# Designing a minibinder against a DksA C4-type domain-containing protein

The target is a DksA C4-type domain-containing protein from Chloroflexota.

Target sequence: MGRWLSAEQVRAVAAVMRLFVEDDLANGVSPTRGLWCDACERVRPAPGFIRYEQRQVCNACATEYEIQRARGLVRSIKEYLTAIRARRNAERP

Starting minibinder sequence: SVDRAVRVFLEIFPGVKPSELRVRELSDDTVEVSAGDKRARLRFGPGDTPAALRVGNVLIQKSRNRVSVYVFDPQ

Computed backbone of the complex, before any changes:
């Protein structure tokens, strides 16, 4: 069963996730370096990438995942990735 | 730091004017920022790195490669 989060609480999660971008930039990760995102299946800027087990996801996708997990909509990164791939496949002509 | 805590607060609560801010340094590593009924508490680790953020019944903990979000039941 899902949990309700206020808009401010959702923004709080997003704000903390942005700190990974700031941390990577401060540690010398180049914003022009690209990494493959296992969620959106594209090359994305490397700062703020999060590794979940054997998966890597860009900061935007990791943020969405953490919000959905906080709401109780998904329980794991694997469940999140399964759901978004199913949605993408259903939207293909 | 207080400056960083205020920047994070304003991301969470856009539209709050700087003149409405109240800042309390609860300890060496913890800052509370508020404006009216809006409130956030940040704890900092070494090097002024945010380590925890509390907003209402949500607690977010951050380390260098991990985040944990806890949602407490309303009472």
């Amino acid at each position: 069963m899902g949990r309700w989060l206020s808009a401010e609480q959702v923004r709080a999660v997003a704000a903390v996730m942005r700190l990974f971008v700031e941390d990577d930039l401060a540690n010398g990760v180049s914003p022009t370096r690209g990494l493959w995102c296992d969620a959106c299946e594209r090359v994305r800027p490397a700062p703020g990438f999060i590794r979940y087990e054997q998966r890597q996801v860009c900061n935007a996708c990791a943020t969405e995942y953490e919000i959905q997990r906080a709401r109780g909509l998904v329980r794991s990164i694997k469940e999140y990735l399964t759901a978004i791939r199913a949605r993408r496949n259903a939207e293909r002509p | 730091s207080v400056d960083r805590a205020v920047r994070v607060f304003l991301e969470i609560f856009p539209g709050v004017k700087p003149s409405e801010l109240r800042v309390r340094e609860l300890s060496d590593d913890t800052v509370e920022v508020s404006a009216g009924d809006k409130r956030a508490r940040l704890r900092f680790g070494p090097g002024d790195t945010p380590a925890a953020l509390r907003v209402g019944n949500v607690l977010i903990q951050k380390s260098r490669n991990r985040v944990s979000v806890y949602v407490f039941d309303p009472q």

All structures and binding effects described here are computed estimates, and confirming them would take experiments.

## Round 1: Ser68 to Thr

Mutating binder Ser68 to Thr was predicted to improve binding. Serine, in the sixth strand, had only grazed target Arg69, and threonine made no lasting contact, although neighbouring binder Val67 gained a backbone hydrogen bond to that arginine. Threonine's branched side chain favors strands, so the benefit may have come from steadying the binder's own structure. The mutation was kept.

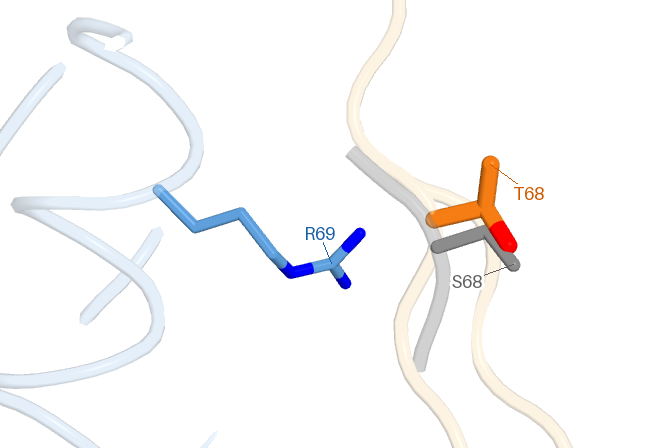
Binder Ser68 to Thr near target Arg69, with the old side chain in gray, the new one in orange and the target in blue. In every panel, a dashed line is a polar contact in that particular model; a bond that most other predictions lack is treated as absent in the text.

## Round 2: Leu53 to Phe and Arg66 to Lys

With Leu53 changed to Phe and Arg66 to Lys, predicted binding was reduced. The binder's loop leucine had rested against target Ala12 and Val16, whereas the larger ring reached Val16 and Leu19. Binder position 66 only brushed target Phe20 with either side chain. The ring may have fitted this helical surface less well, but the two effects could not be separated, and both mutations were dropped.

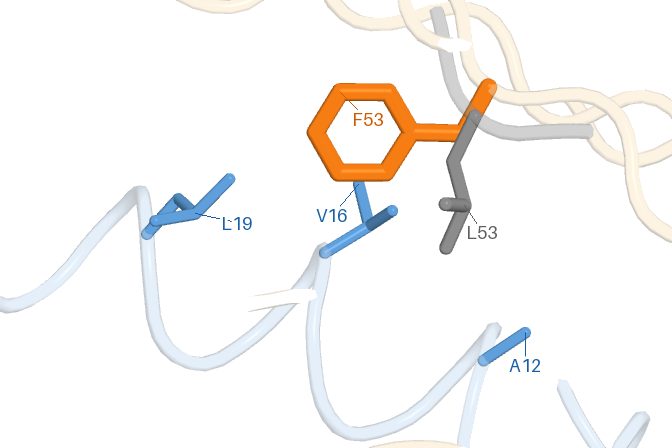
Binder Leu53 to Phe beside target Ala12, Val16 and Leu19.

## Round 3: Pro50 to Leu and Lys62 to Arg

Together, Pro50 to Leu and Lys62 to Arg were predicted to improve binding. In the binder's fourth strand, proline had touched target Leu19; leucine added Val16 and a backbone hydrogen bond to Asp23, plausibly because it has the amide hydrogen that proline lacks.

In the fifth strand, lysine had lain across target Val16, Leu19 and Phe20 and paired with Asp23. Arginine stayed against Phe20, hydrogen-bonded to its backbone and formed a salt bridge with Asp24, a combination suited to its broad charged group. Binder Arg4 and Val8 also reached target Leu19, while several contacts with target Ala12 disappeared. Either mutation could have contributed, and both joined Thr68 in the best design so far.

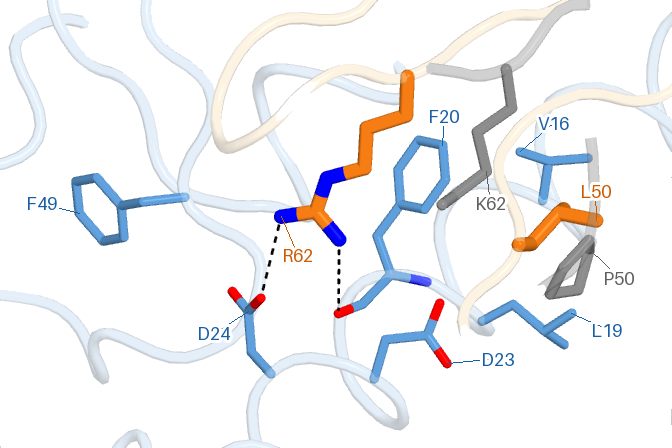
Binder Pro50 to Leu and Lys62 to Arg among target Val16, Leu19, Phe20, Asp23, Asp24 and Phe49.

## Round 4: Leu50 to Pro and Arg62 to Pro

Changing both Leu50 and Arg62 to Pro was predicted to impair binding. Binder Pro50 retained only target Leu19, and Pro62 touched Val16 in place of arginine's links to Phe20 and Asp24. A backbone hydrogen bond between binder Asn65 and target Arg51 also disappeared. Lost polar contacts and proline's poor fit in strands were both plausible causes, and the pair was discarded.

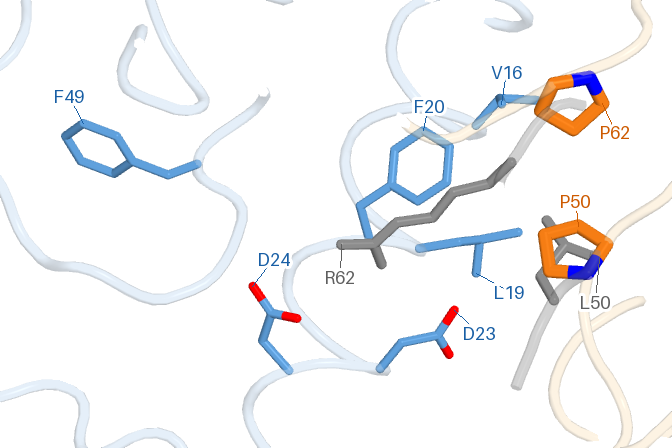
Binder Leu50 to Pro and Arg62 to Pro near target Val16, Leu19, Phe20, Asp23 and Asp24.

## Round 5: Ile12 to Ala and Val67 to Ala

Predicted binding fell sharply when Ile12 and Val67 both became Ala. In the binder's first helix, Ala12 kept the contact with target Ala12 and the backbone hydrogen bond to Arg11, but lost Glu8. In the sixth strand, Ala67 still met target Phe20 and Ile50 but no longer Tyr52 or Glu66. Shortening these side chains probably left gaps, though their shares of the loss were unknown. Neither was kept.

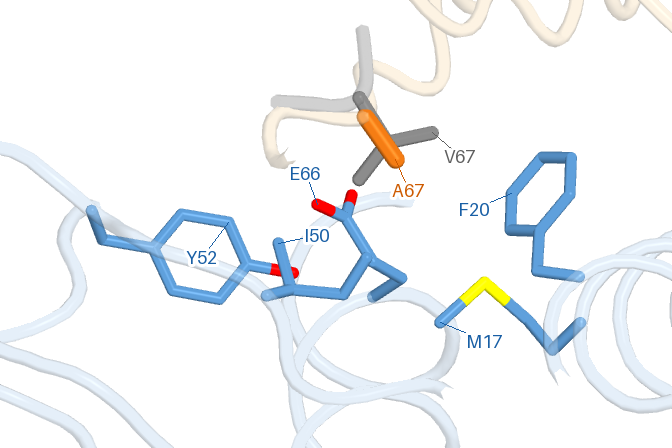
Binder Val67 to Ala among target Met17, Phe20, Ile50, Tyr52 and Glu66.

## Round 6: Ala51 to Leu

Ala51 to Leu was predicted to impair binding and was set aside. Neither side chain at this fourth-strand position engaged the target consistently, yet neighbouring binder Leu50 lost target Val16 and its hydrogen bond to Asp23. The added bulk may have disturbed the strand indirectly.

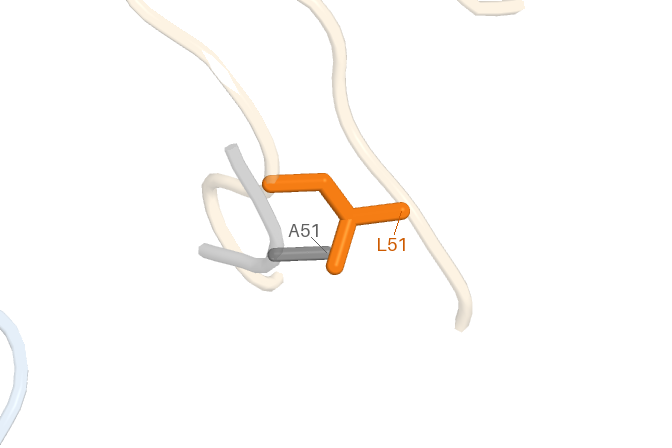
Binder Ala51 to Leu, with no target residue close enough to be drawn.

## Round 7: Arg62 to Leu

Replacing Arg62 with Leu reduced predicted binding. Leucine lay against target Val16 and Phe20, but could not reproduce the salt bridge to Asp24 or the hydrogen bond to the Phe20 backbone. Binder Leu50 also lost its bond to target Asp23. Hydrophobic contact alone seemed insufficient beside these acidic residues, and arginine stayed.

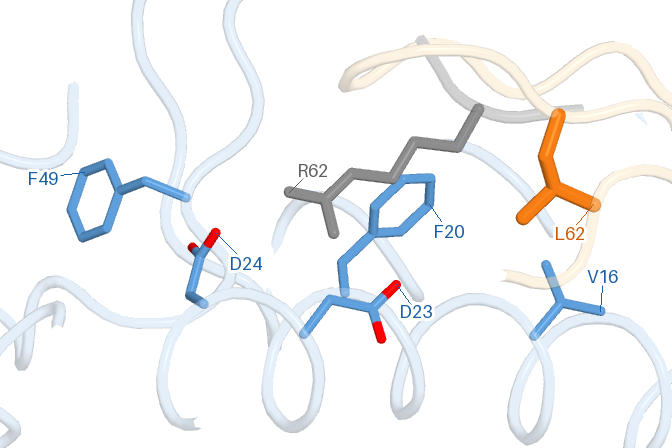
Binder Arg62 to Leu near target Val16, Phe20, Asp23, Asp24 and Phe49.

## Round 8: Ile12 to Arg

Ile12 to Arg was predicted to impair binding severely. Arginine touched target Arg11 and Ala12, but lost isoleucine's contact with Glu8 and its backbone hydrogen bond to Arg11. Along the same binder helix, Arg4 and Val8 left target Leu19, and Arg7 lost its salt bridge with Glu22. A long, positive side chain beside a target arginine may have unsettled the helix, so isoleucine was retained.

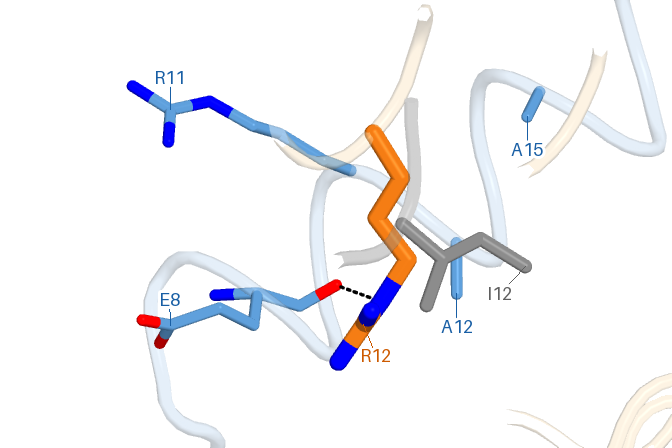
Binder Ile12 to Arg beside target Glu8, Arg11, Ala12 and Ala15.

## Round 9: Asp48 to Arg and Ile60 to Arg

The combination of Asp48 to Arg and Ile60 to Arg greatly reduced predicted binding, and the binder settled in a different position. Its fourth-strand Asp48 had scarcely reached target Asp23; Arg48 met Phe20 and Ile50, paired with Asp24 and hydrogen-bonded to the Phe49 backbone. Binder Ile60, in the fifth strand, had covered target Val13 and Val16, but Arg60 found no stable partner. Losing that hydrophobic contact may have outweighed the gains, although neither mutation was isolated. Both were rejected.

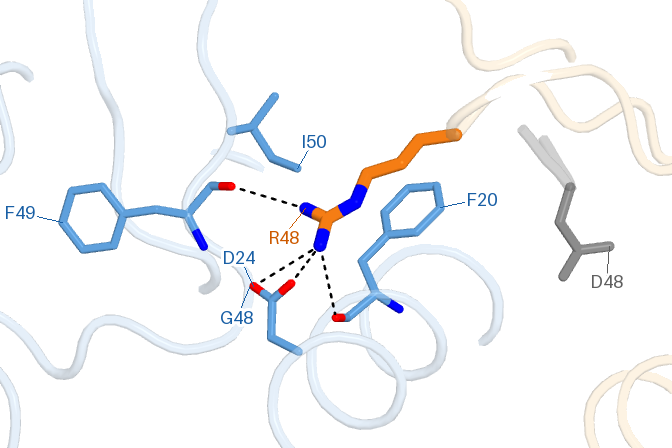
Binder Asp48 to Arg near target Phe20, Asp24, Gly48, Phe49 and Ile50, with the old binder overlaid on the new pose.

## Round 10: Val67 to Tyr

Predicted binding was reduced by Val67 to Tyr. Valine had nestled among target Phe20, Ile50, Tyr52 and Glu66, while tyrosine touched only Val16 and Phe20. Binder Arg62 also switched its salt bridge from target Asp24 to Asp23. The ring was probably too large for the space valine occupied, and valine remained.

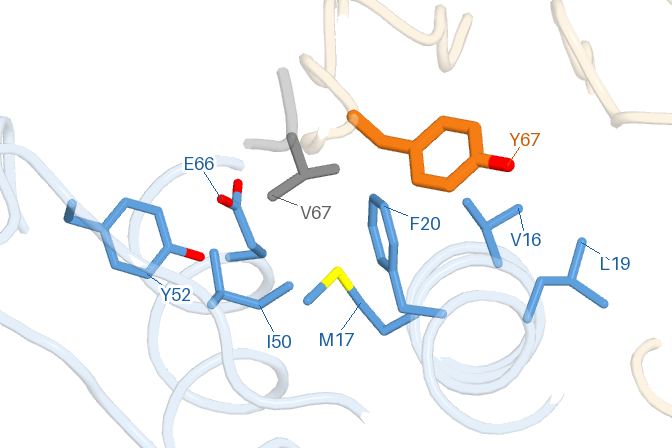
Binder Val67 to Tyr near target Val16, Phe20, Ile50, Tyr52 and Glu66.

## Round 11: Leu50 to Val

Leu50 to Val left predicted binding essentially unchanged. Valine exchanged target Val16 for Phe20 while preserving the Leu19 contact and the backbone hydrogen bond to Asp23. Either aliphatic side chain seemed adequate here, and the best design so far kept leucine.

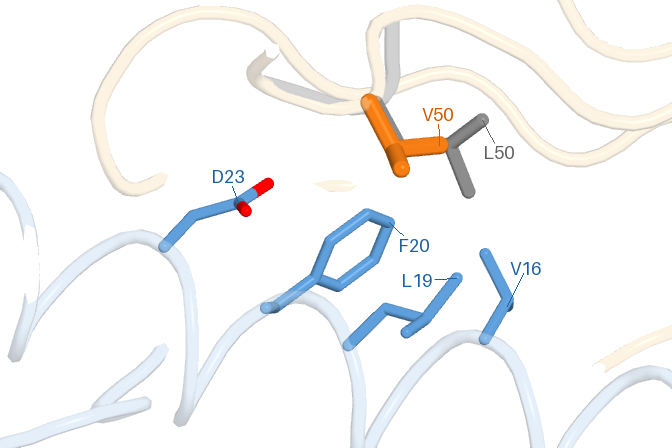
Binder Leu50 to Val beside target Val16, Leu19, Phe20 and Asp23.

## Round 12: Arg62 to Tyr

Mutating Arg62 to Tyr caused a large drop in predicted binding. Like leucine, tyrosine contacted target Val16 and Phe20 without the Asp24 salt bridge or the bond to the Phe20 backbone. This again suggested a need for positive charge, though the contacts did not clearly explain why tyrosine fared worse than leucine. It was not adopted.

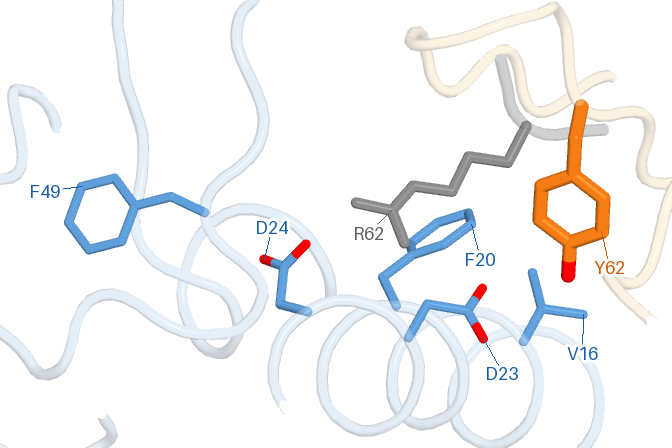
Binder Arg62 to Tyr near target Val16, Phe20, Asp23, Asp24 and Phe49.

## Round 13: Phe13 to Tyr

With Phe13 changed to Tyr, predicted binding stayed about the same. Both rings, in the loop after the binder's first helix, leaned on target Glu8. The added hydroxyl apparently offered little, and phenylalanine was left in place.

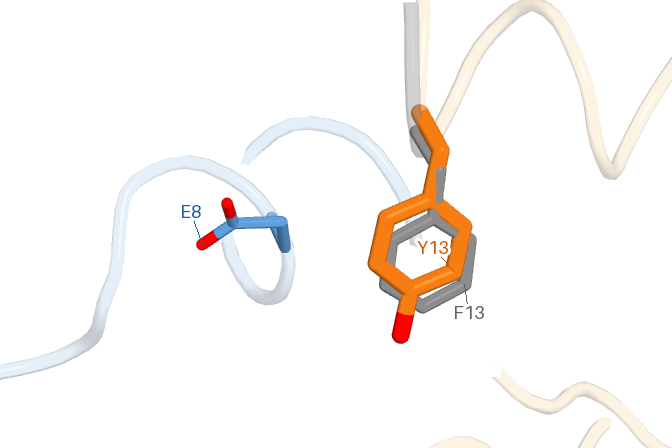
Binder Phe13 to Tyr against target Glu8.

## Round 14: Ile60 to Gln

Ile60 to Gln was predicted to impair binding strongly. Glutamine still touched target Val13 and Val16 and even added a hydrogen bond to the Ala12 backbone. That bond probably could not repay the cost of burying a polar amide against valines, consistent with arginine's failure to settle here. Isoleucine stayed.

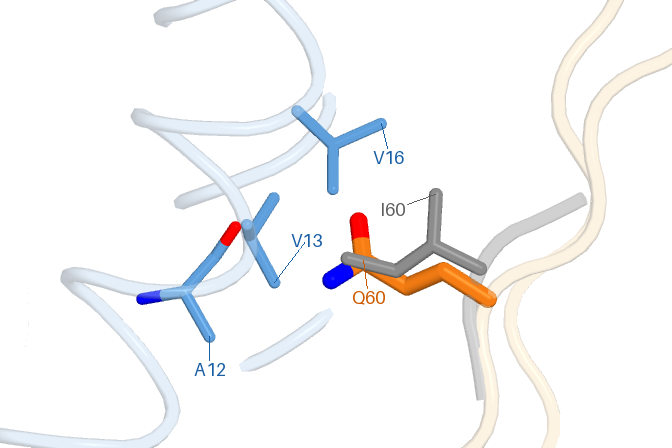
Binder Ile60 to Gln beside target Ala12, Val13 and Val16.

## Round 15: Val55 to Ser

Changing Val55 to Ser improved predicted binding. This binder loop valine had made only glancing contact with target Ala12, whereas serine hydrogen-bonded to target Ser6. Elsewhere, binder Val8 gained target Ala15, Thr49 moved from Asp23 to Val16, and Leu53 reached Glu8. Binder Leu50 lost target Val16, and Arg4 lost its salt bridge with Glu22. A small polar group seemed better suited to this edge of the site, and Ser55 was carried forward.

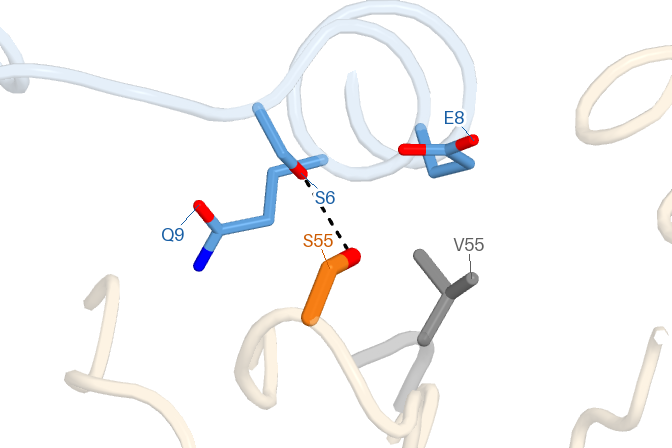
Binder Val55 to Ser near target Ser6, Glu8 and Gln9, with the old binder overlaid on the new pose.

## Round 16: Glu11 to Gln and Ile12 to Ala

Glu11 to Gln combined with Ile12 to Ala was predicted to impair binding greatly. Binder Glu11 had touched target Ala15 and formed a salt bridge with Arg18, while binder Ile12 had engaged Glu8, Arg11 and Ala12. The variant could not be placed reliably on the target, so its contacts were unknown. Removing charge, bulk or both may have loosened the helix, and the pair was discarded.

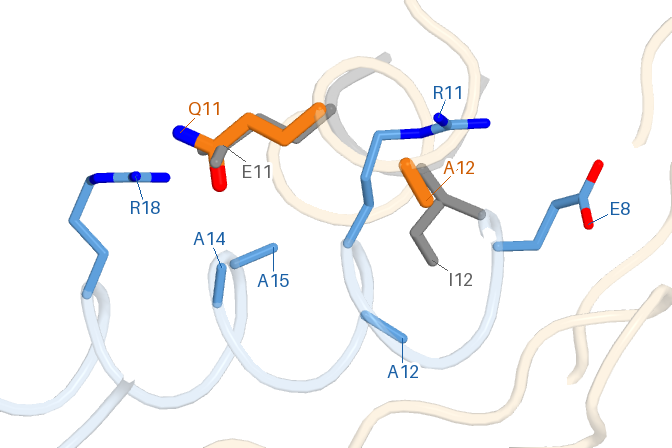
Binder Glu11 to Gln and Ile12 to Ala near target Glu8, Arg11, Ala12, Ala15 and Arg18, with the variant overlaid on the earlier design's pose.

## Round 17: Val58 to Leu

Predicted binding was much reduced by Val58 to Leu. Both side chains, in the binder's fifth strand, rested on target Gln9, but with leucine, binder Ser55 lost its hydrogen bond to target Ser6, and the Val8 and Thr49 contacts gained with it vanished. The longer side chain may have displaced the adjacent loop. Valine was retained.

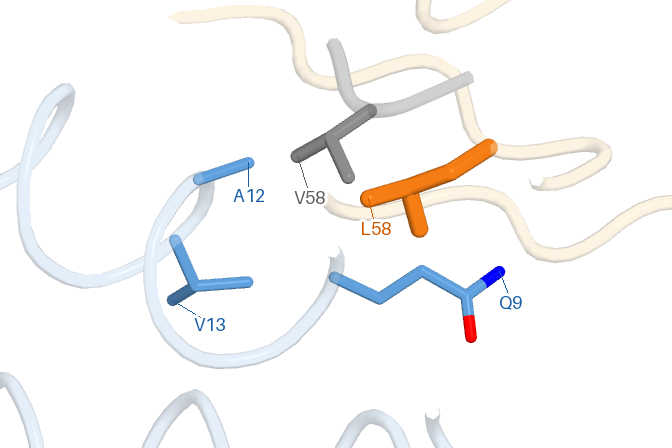
Binder Val58 to Leu beside target Gln9, Ala12 and Val13.

## Round 18: Arg41 to Glu

Arg41 to Glu was predicted to impair binding markedly and was not kept. Neither residue, in the binder's third strand, held a contact with the target. Binder Val8 lost target Ala15 and Leu53 lost Glu8, while Leu50 regained Val16 and Leu19. These exchanges did not explain so large a loss, though the charge reversal may have affected the binder's fold or its electrostatic match to the target.

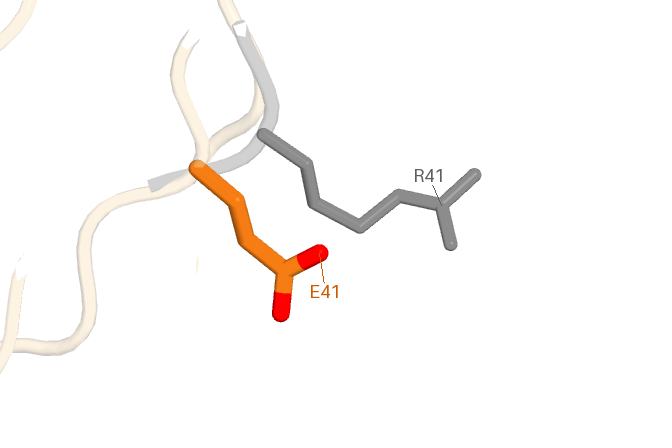
Binder Arg41 to Glu, with the old binder overlaid on the new pose and no target residue near enough to be drawn.

## The final design and what the target favors

The best design overall came from round 15 and carried Pro50 to Leu, Val55 to Ser, Lys62 to Arg and Ser68 to Thr. Its interface was modelled with confidence, and its predicted binding was far better than that of the starting design.

Final sequence: SVDRAVRVFLEIFPGVKPSELRVRELSDDTVEVSAGDKRARLRFGPGDTLAALRSGNVLIQRSRNRVTVYVFDPQ

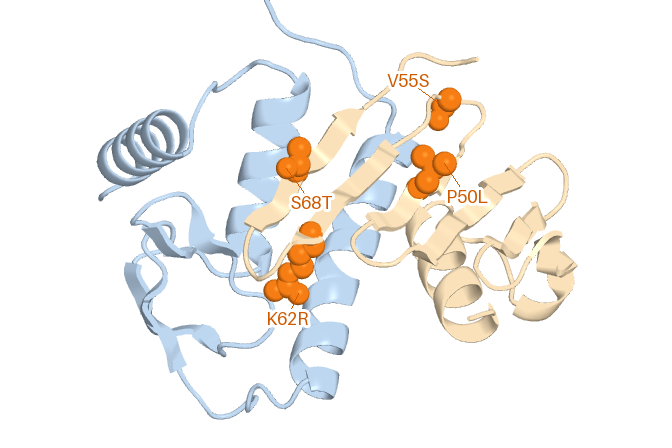
The final complex, with the target in pale blue, the binder in pale orange and the side chains that differ from the start as orange spheres.

The predictions favored moderately sized hydrophobic side chains over the target's nonpolar surface: binder Ile12 against target Ala12, Ile60 against Val16 and Phe20, and Val67 against Met17, Phe20 and Ile50. Compact Val58 suited target Gln9. Binder position 50 accepted leucine or valine, though Leu50 had no persistent contact in the final model, and position 13 accepted phenylalanine or tyrosine.

Around that core, the predictions favored matched polar partners, above all binder Arg62 with target Asp24 and the Phe20 backbone, and binder Ser55 with target Ser6. Binder Arg4, Arg7, Glu11 and Asp73 formed salt bridges with target Asp23, Glu22, Arg18 and Arg3, respectively, though their individual value was not isolated.

The predictions argued against polar or charged side chains at binder positions 12 and 60, uncharged replacements for Arg62, and extra bulk at 51, 58 and 67. Alanine at 12 or 67 and proline in the contacting strands were also disfavored, but only in paired mutations. Even away from direct contact, the predictions favored threonine at 68 and keeping Arg41 over glutamate.